Design review of a minibinder against bacterial carbonic anhydrase

Target, bacterial carbonic anhydrase: MSHICQALVFRCIDFRLRPGERSDLLAGVGYPGDSYDLVSLAGSAKDILSDQPGEVAMIKKQISISLRLHQIKEVIILLHDNCGAYAIADAEAERQKQVADLAKIKEIINQEFPSLGVKSFIIQGTATGNLSLVPIS

Starting binder: NNKDDVVKIAVFERGGEYFAMVLLKDGKEEPGKLTKELIDKAAAAFSPEEYIDEILAAIEKYAEENR

Computed backbone of the complex, before any changes:
């Protein structure tokens, strides 16, 4: 009847991340392909920081749905380098902004969903296709 | 239905089912139903524009089927 998942994962919709290959990256850090729900959109969970209520609501609604339907324990946030949603040409500046944003996103989720753990990663290698995860939490 | 009104496109996968949603400038959400075949086709796209166009087409098809 009910399907239980470890986590809800937010990832960018960027086609270079090859949405159908989710299990390769996260499986290596303890989230096999069947263990999570997946939401893909530009900038991943970045929209929880938006000034636009509809954008914030979209992120929070997805967390609520996965918590209710699949009893998730964690939210996993994947950002990626060379991200169009950040539109920052300098790679170091992009990374610094992403790390700062991940801290803010984690704080908001911890406050609104205190039962959930939050883990964050940045996907590297988007431009070359040689993808890897860097843990940020 | 105007592409210029699209703020966000999101794709969801839960329990082996695939959905999409478009958030419009007025806050309205337009849903779509996807298939694994469409997702795999979109993932093989050579450009971001082609990938997004496939998802938007599926959203339009879903809206017409559910009128």
């Amino acid at each position: 009847m009910s399907h239980i998942c470890q986590a809800l994962v937010f990832r960018c919709i960027d086609f270079r991340l090859r949405p159908g290959e989710r299990s390769d990256l996260l499986a290596g850090v303890g989230y096999p392909g069947d263990s999570y729900d997946l939401v893909s959109l530009a900038g991943s969970a970045k929209d929880i920081l938006s000034d636009q209520p509809g954008e914030v609501a979209m992120i929070k609604k997805q967390i609520s749905i996965s918590l209710r339907l699949h009893q998730i324990k964690e939210v996993i946030i994947l950002l990626h380098d060379n991200c169009g949603a950040y539109a920052i040409a300098d790679a170091e500046a992009e990374r610094q902004k992403q790390v700062a944003d991940l801290a803010k996103i984690k704080e908001i989720i911890n406050q609104e969903f205190p039962s959930l753990g939050v883990k964050s990663f940045i996907i590297q290698g988007t431009a070359t296709g040689n993808l890897s995860l860097v843990p940020i939490s | 239905n105007n592409k210029d009104d699209v703020v966000k496109i999101a794709v969801f996968e839960r329990g082996g089912e695939y959905f999409a949603m478009v958030l419009l400038k007025d806050g309205k959400e337009e849903p779509g139903k996807l298939t694994k075949e469409l997702i795999d086709k979109a993932a093989a796209a050579f450009s971001p524009e082609e990938y997004i166009d496939e998802i938007l087409a599926a959203i339009e098809k879903y809206a017409e089927e559910n009128r």

All structures and outcomes described here were predicted by computation, and none was measured.

The first variant, R14S, changed an arginine in the binder's first strand. Arg14 formed a salt bridge with target Asp37, lay against Ile65 and His70, and hydrogen-bonded to Gln62 and Ser66. The variant ranked lower than the start and could not be placed reliably on the target. Serine was probably too short to reach those partners, and it had no charge to offer Asp37.

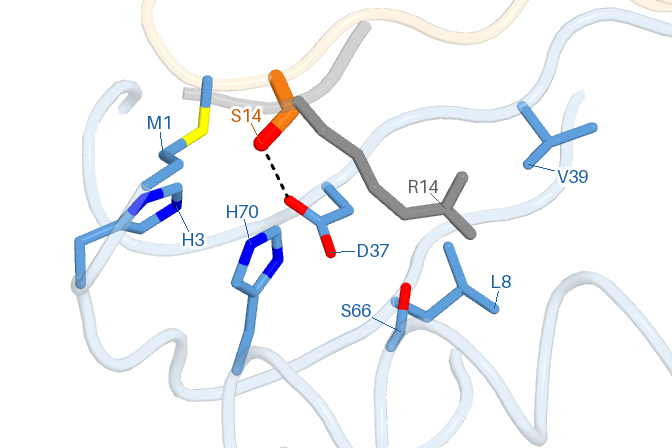
R14S is shown with the old side chain in gray, the new one in orange, and target residues including Asp37, Ser66 and His70 in blue. Throughout, dashed lines are the polar contacts of just the one model drawn; the text follows the consensus of the predictions, so the two can differ.

R14Y replaced the same arginine, the partner of target Asp37, with tyrosine. It ranked far lower than the start, and its pose was uncertain. A rigid, neutral ring likely could neither follow the arginine's path nor replace its polar bonds.

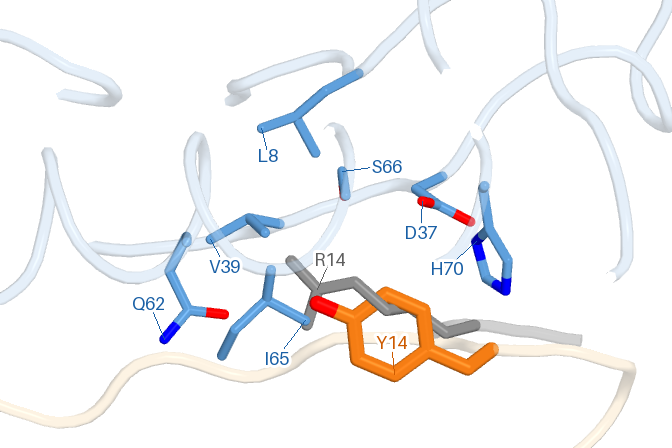
R14Y is shown beside target Asp37, Gln62, Ile65 and His70.

R14M put a flexible, nonpolar chain where the arginine lay along target Ile65 and His70. This variant underperformed the start in silico, with no dependable pose. Length and flexibility were apparently insufficient without the charged, hydrogen-bonding tip.

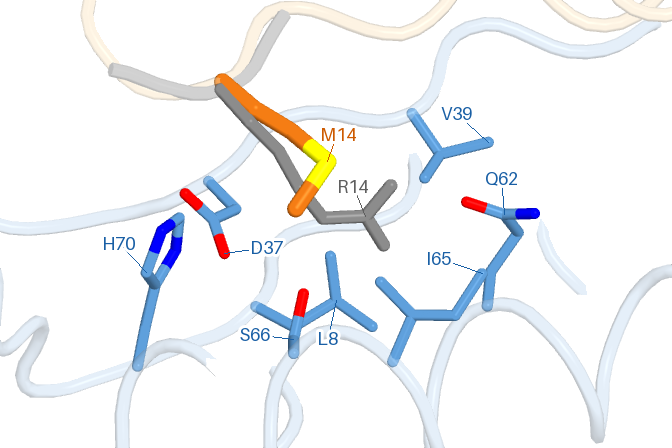
R14M appears with target Asp37, Ile65, Ser66 and His70.

I52M altered a residue in the binder's second helix that had no consistent contact with the target. The ranking stayed about level with the start. Met52 formed no lasting contact either, which may be why the edit mattered little.

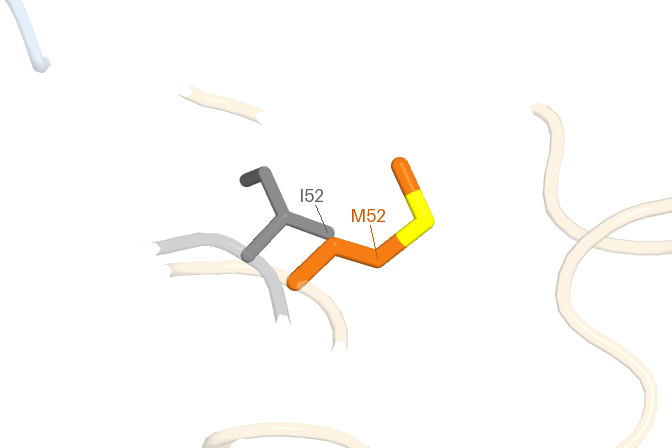
I52M is shown with the old binder laid onto the new pose and no target residue close enough to draw.

V11A shortened a first-strand residue whose backbone hydrogen-bonded to that of target Ser40. It ranked lower than the start and gave no trustworthy pose. Alanine can make the same backbone bond, so the loss may reflect valine's stronger preference for a strand conformation.

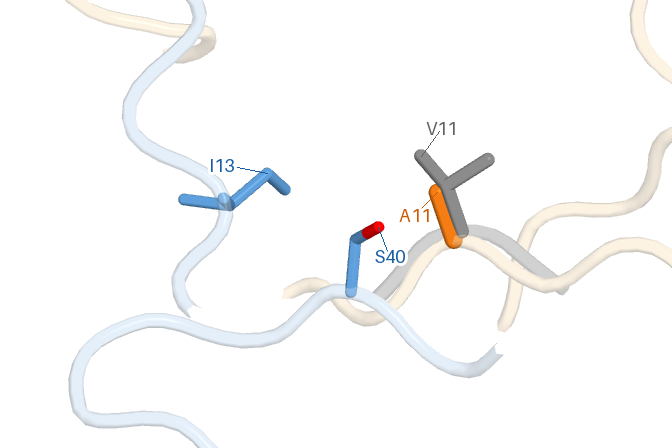
V11A is shown near target Ile13 and Ser40.

I9D introduced an acid into the same strand, where binder Ile9 rested against target Ile13. The variant underperformed the start in silico by a wide margin, and its placement was unresolved. A charge against that hydrophobic side chain was probably costly, and aspartate is also a poor strand former.

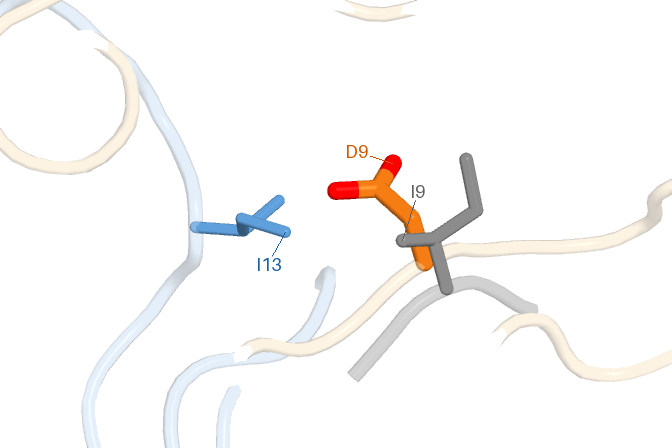
I9D is laid onto the earlier design's pose, next to target Ile13.

R14H substituted histidine for the arginine that linked target Asp37, Gln62 and Ser66. It ranked far lower than the start, again without a reliable pose. Histidine is shorter and mostly neutral. Together, the replacements suggested a need for both reach and positive charge, with rings tolerated least.

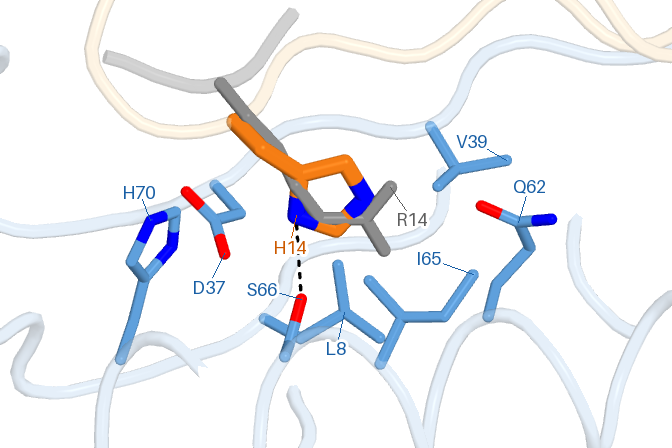
R14H is shown among target Asp37, Gln62, Ser66 and His70.

F12I changed the first-strand phenylalanine that touched target Val39 and Gln62. The variant ranked far higher than the start and became the best design so far. Ile12 kept both partners, while binder Lys8 gained packing against target Asp47. The contacts hardly explained so large a gain, but a compact, beta-branched residue may have steadied the strand and let it sit closer.

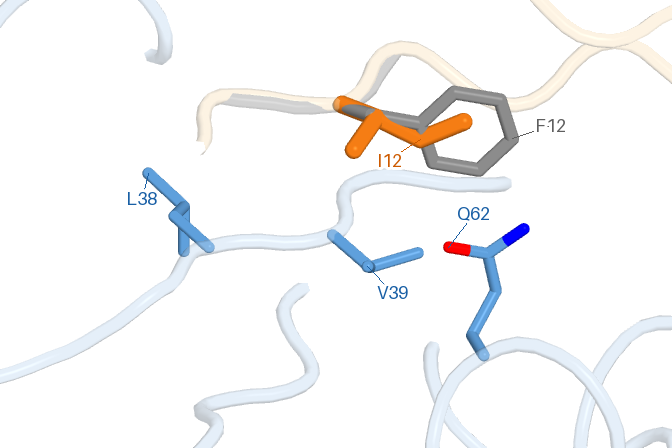
F12I appears beside target Leu38, Val39 and Gln62.

With Ile12 retained, A43L enlarged a residue in the binder's first helix that only grazed target Pro19 and Gly20. It outperformed the F12I design in silico and was carried forward. Leu43 settled against target Ile13, Pro19 and Gly20, probably filling space that alanine left open. Elsewhere, binder Ala10 met target Leu41, and binder Glu29 touched target Met58 and hydrogen-bonded to its backbone.

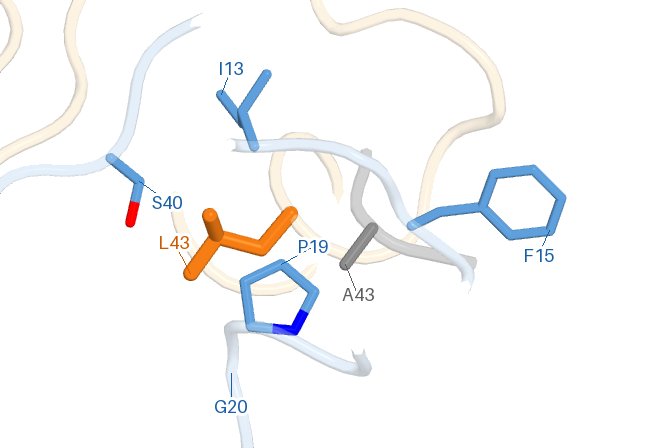
A43L is shown with target Ile13, Phe15, Pro19 and Gly20.

L43F exchanged that leucine, in contact with target Ile13, Pro19 and Gly20, for phenylalanine. It ranked far lower than the best design so far, F12I/A43L. Phe43 kept Ile13 and Pro19 but traded Gly20 for target Phe15, and binder Ala10 lost target Leu41. The ring may have overfilled the site and shifted the first strand.

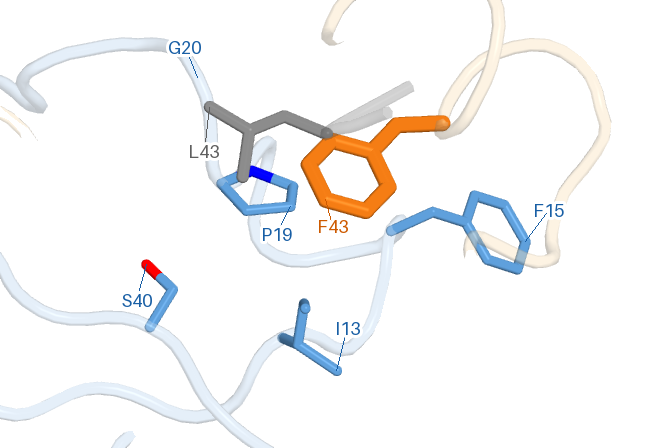
L43F is shown with target Ile13, Phe15, Pro19 and Gly20.

L23F changed a leucine in the binder's second strand that sat against Gly54 and Glu55 of a target helix. The variant underperformed F12I/A43L in silico. Phe23 touched target Met58 instead, and binder Lys8 went from packing against target Glu55 to a salt bridge with it. However, binder Glu13 lost its salt bridge to target Arg22, and binder Glu29 its bond to the Met58 backbone. The extra bulk seemed to disturb the wider interface.

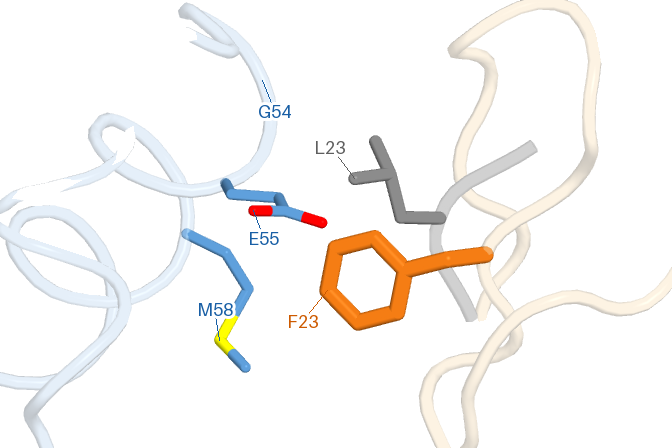
L23F appears beside target Gly54, Glu55 and Met58.

L23Y put tyrosine in place of the same leucine, over target Gly54 and Glu55. This ranked far lower than the best design so far. Tyr23 touched only Gly54. Binder Lys8 and Ala10 lost their packing with target Glu55 and Leu41, respectively, and binder Glu29 again lost its hydrogen bond. Both rings probably fitted the helix poorly, and the hydroxyl may have been harder still to accommodate.

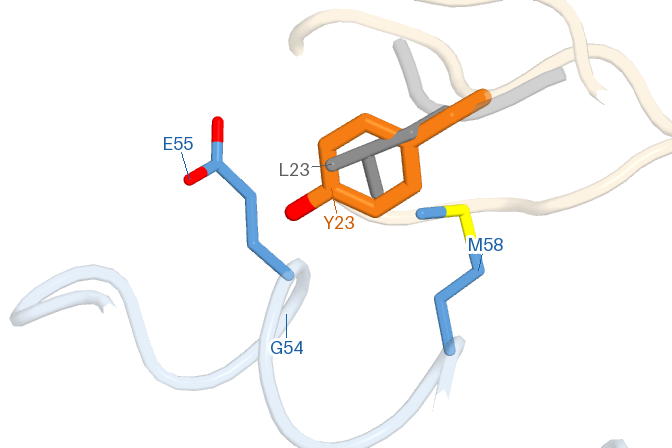
L23Y appears beside target Gly54, Glu55 and Met58.

F46W enlarged a binder loop residue that leaned on target Phe15. It ranked about the same as F12I/A43L and was not kept. Trp46 had the same partner, so the larger ring apparently added nothing useful.

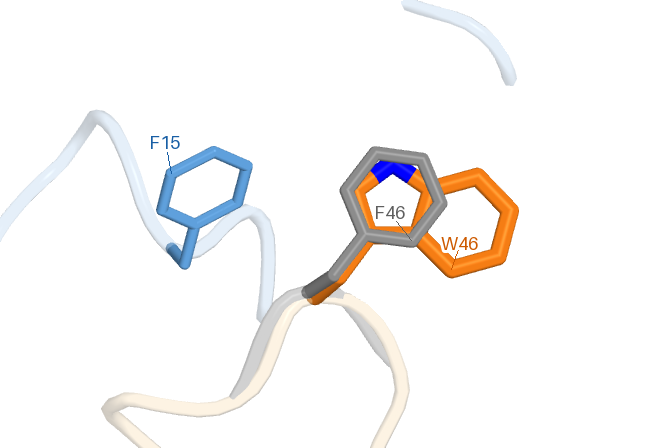
F46W is shown next to target Phe15.

Y62W swapped aromatic residues at a second-helix position that made no persistent target contact. The ranking was essentially unchanged, and F12I/A43L remained the best design so far. Binder Trp62 likewise stayed out of the interface, the likely reason for the even result.

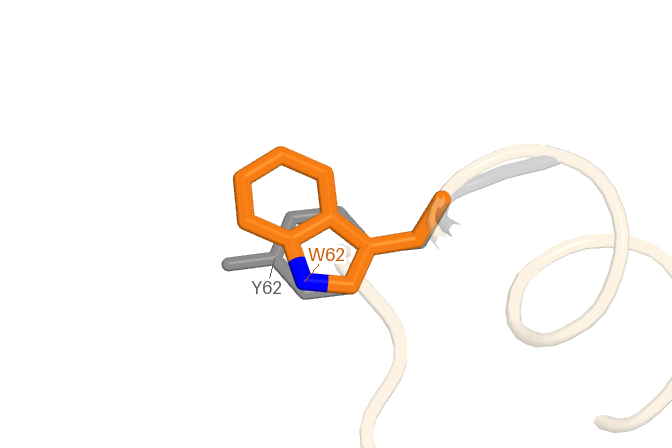
Y62W is shown with no target residue near enough to draw.

A10Y placed a large side chain in the first strand, where alanine touched target Leu41. It underperformed the best design so far in silico. Tyr10 kept Leu41, reached target Met58 and hydrogen-bonded to target Asp47. Binder Lys8 gained packing with Asp47 and traded packing for a salt bridge at target Glu55, while binder Glu29 lost its bond to the Met58 backbone. Making room for the ring possibly cost more than the added contacts returned.

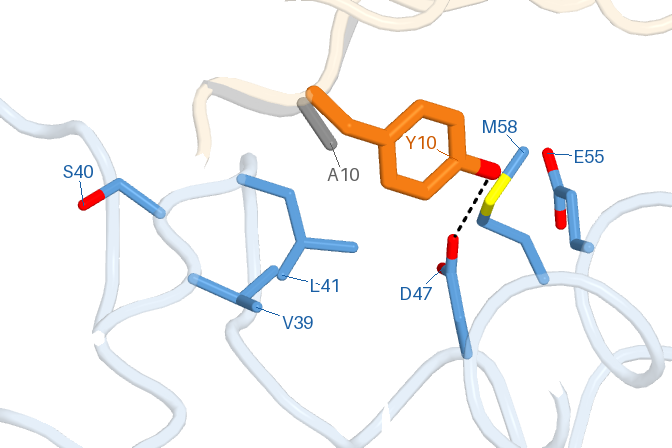
A10Y is shown among target Leu41, Asp47, Glu55 and Met58.

G15R added a side chain to a binder loop glycine that just brushed target Asp37 and His70. The variant ranked on a par with F12I/A43L, so glycine stayed. Binder Arg15 lay against target Cys5 and His70 but formed no salt bridge with Asp37. These contacts may have been too peripheral to matter.

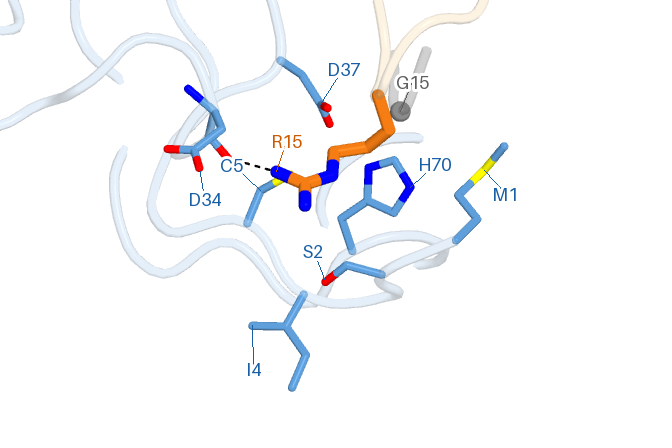
G15R appears with target Cys5, Asp34, Asp37 and His70.

F46R replaced the binder loop phenylalanine that touched target Phe15 with arginine. It ranked higher than F12I/A43L and was kept. Arg46 still lay against Phe15, while binder Pro48 lost a contact with target Ile13, so the contacts did not explain the gain. A cation–pi interaction, which neither phenylalanine nor tryptophan could offer that ring, was one possibility.

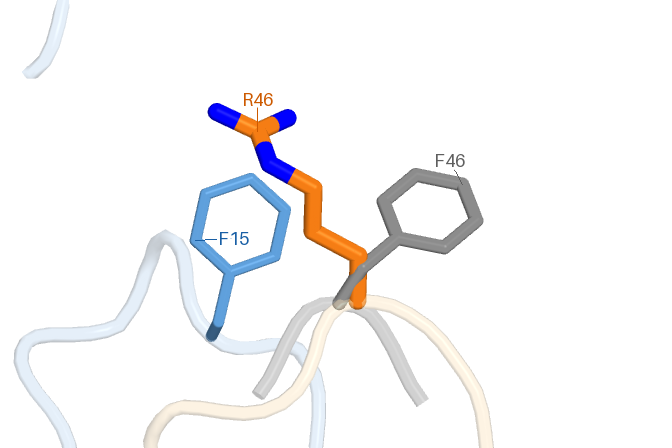
F46R is shown next to target Phe15.

The best design overall, F12I/A43L/F46R, ranked far higher than the start and had a confidently predicted interface.

Final binder: NNKDDVVKIAVIERGGEYFAMVLLKDGKEEPGKLTKELIDKALAARSPEEYIDEILAAIEKYAEENR

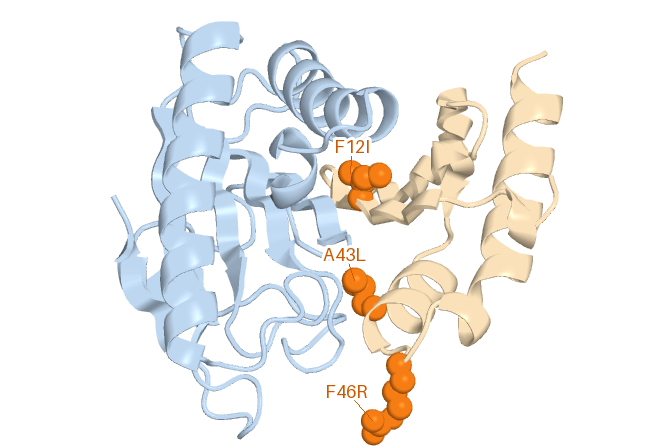
The final complex is shown with the target in pale blue, the binder in pale orange, and the side chains changed by F12I/A43L/F46R as orange spheres.

The predictions favored a binder strand paired with the target's strand, with the backbones of binder Val11 and Glu13 bonded to target Ser40 and Leu38. Along the binder strand, they preferred hydrophobic Ile9 to an acid, small Ala10 to tyrosine, and beta-branched Val11 and Ile12 to the alternatives tried. Arg14, reaching target Asp37, Gln62 and Ser66, ranked higher than every replacement. Binder Lys8, Glu13 and Glu29 formed salt bridges with target Asp47, Arg22 and Lys61, though they were never varied.

On either side of that strand, the predictions favored leucine at binder position 23 against the target helix and at position 43 against the loop around target Pro19, with binder Arg46 beside target Phe15. They disfavored aromatic rings at binder positions 10, 12, 14, 23 and 43, even where a ring added contacts, and were indifferent to the edits tried at positions 15, 52 and 62.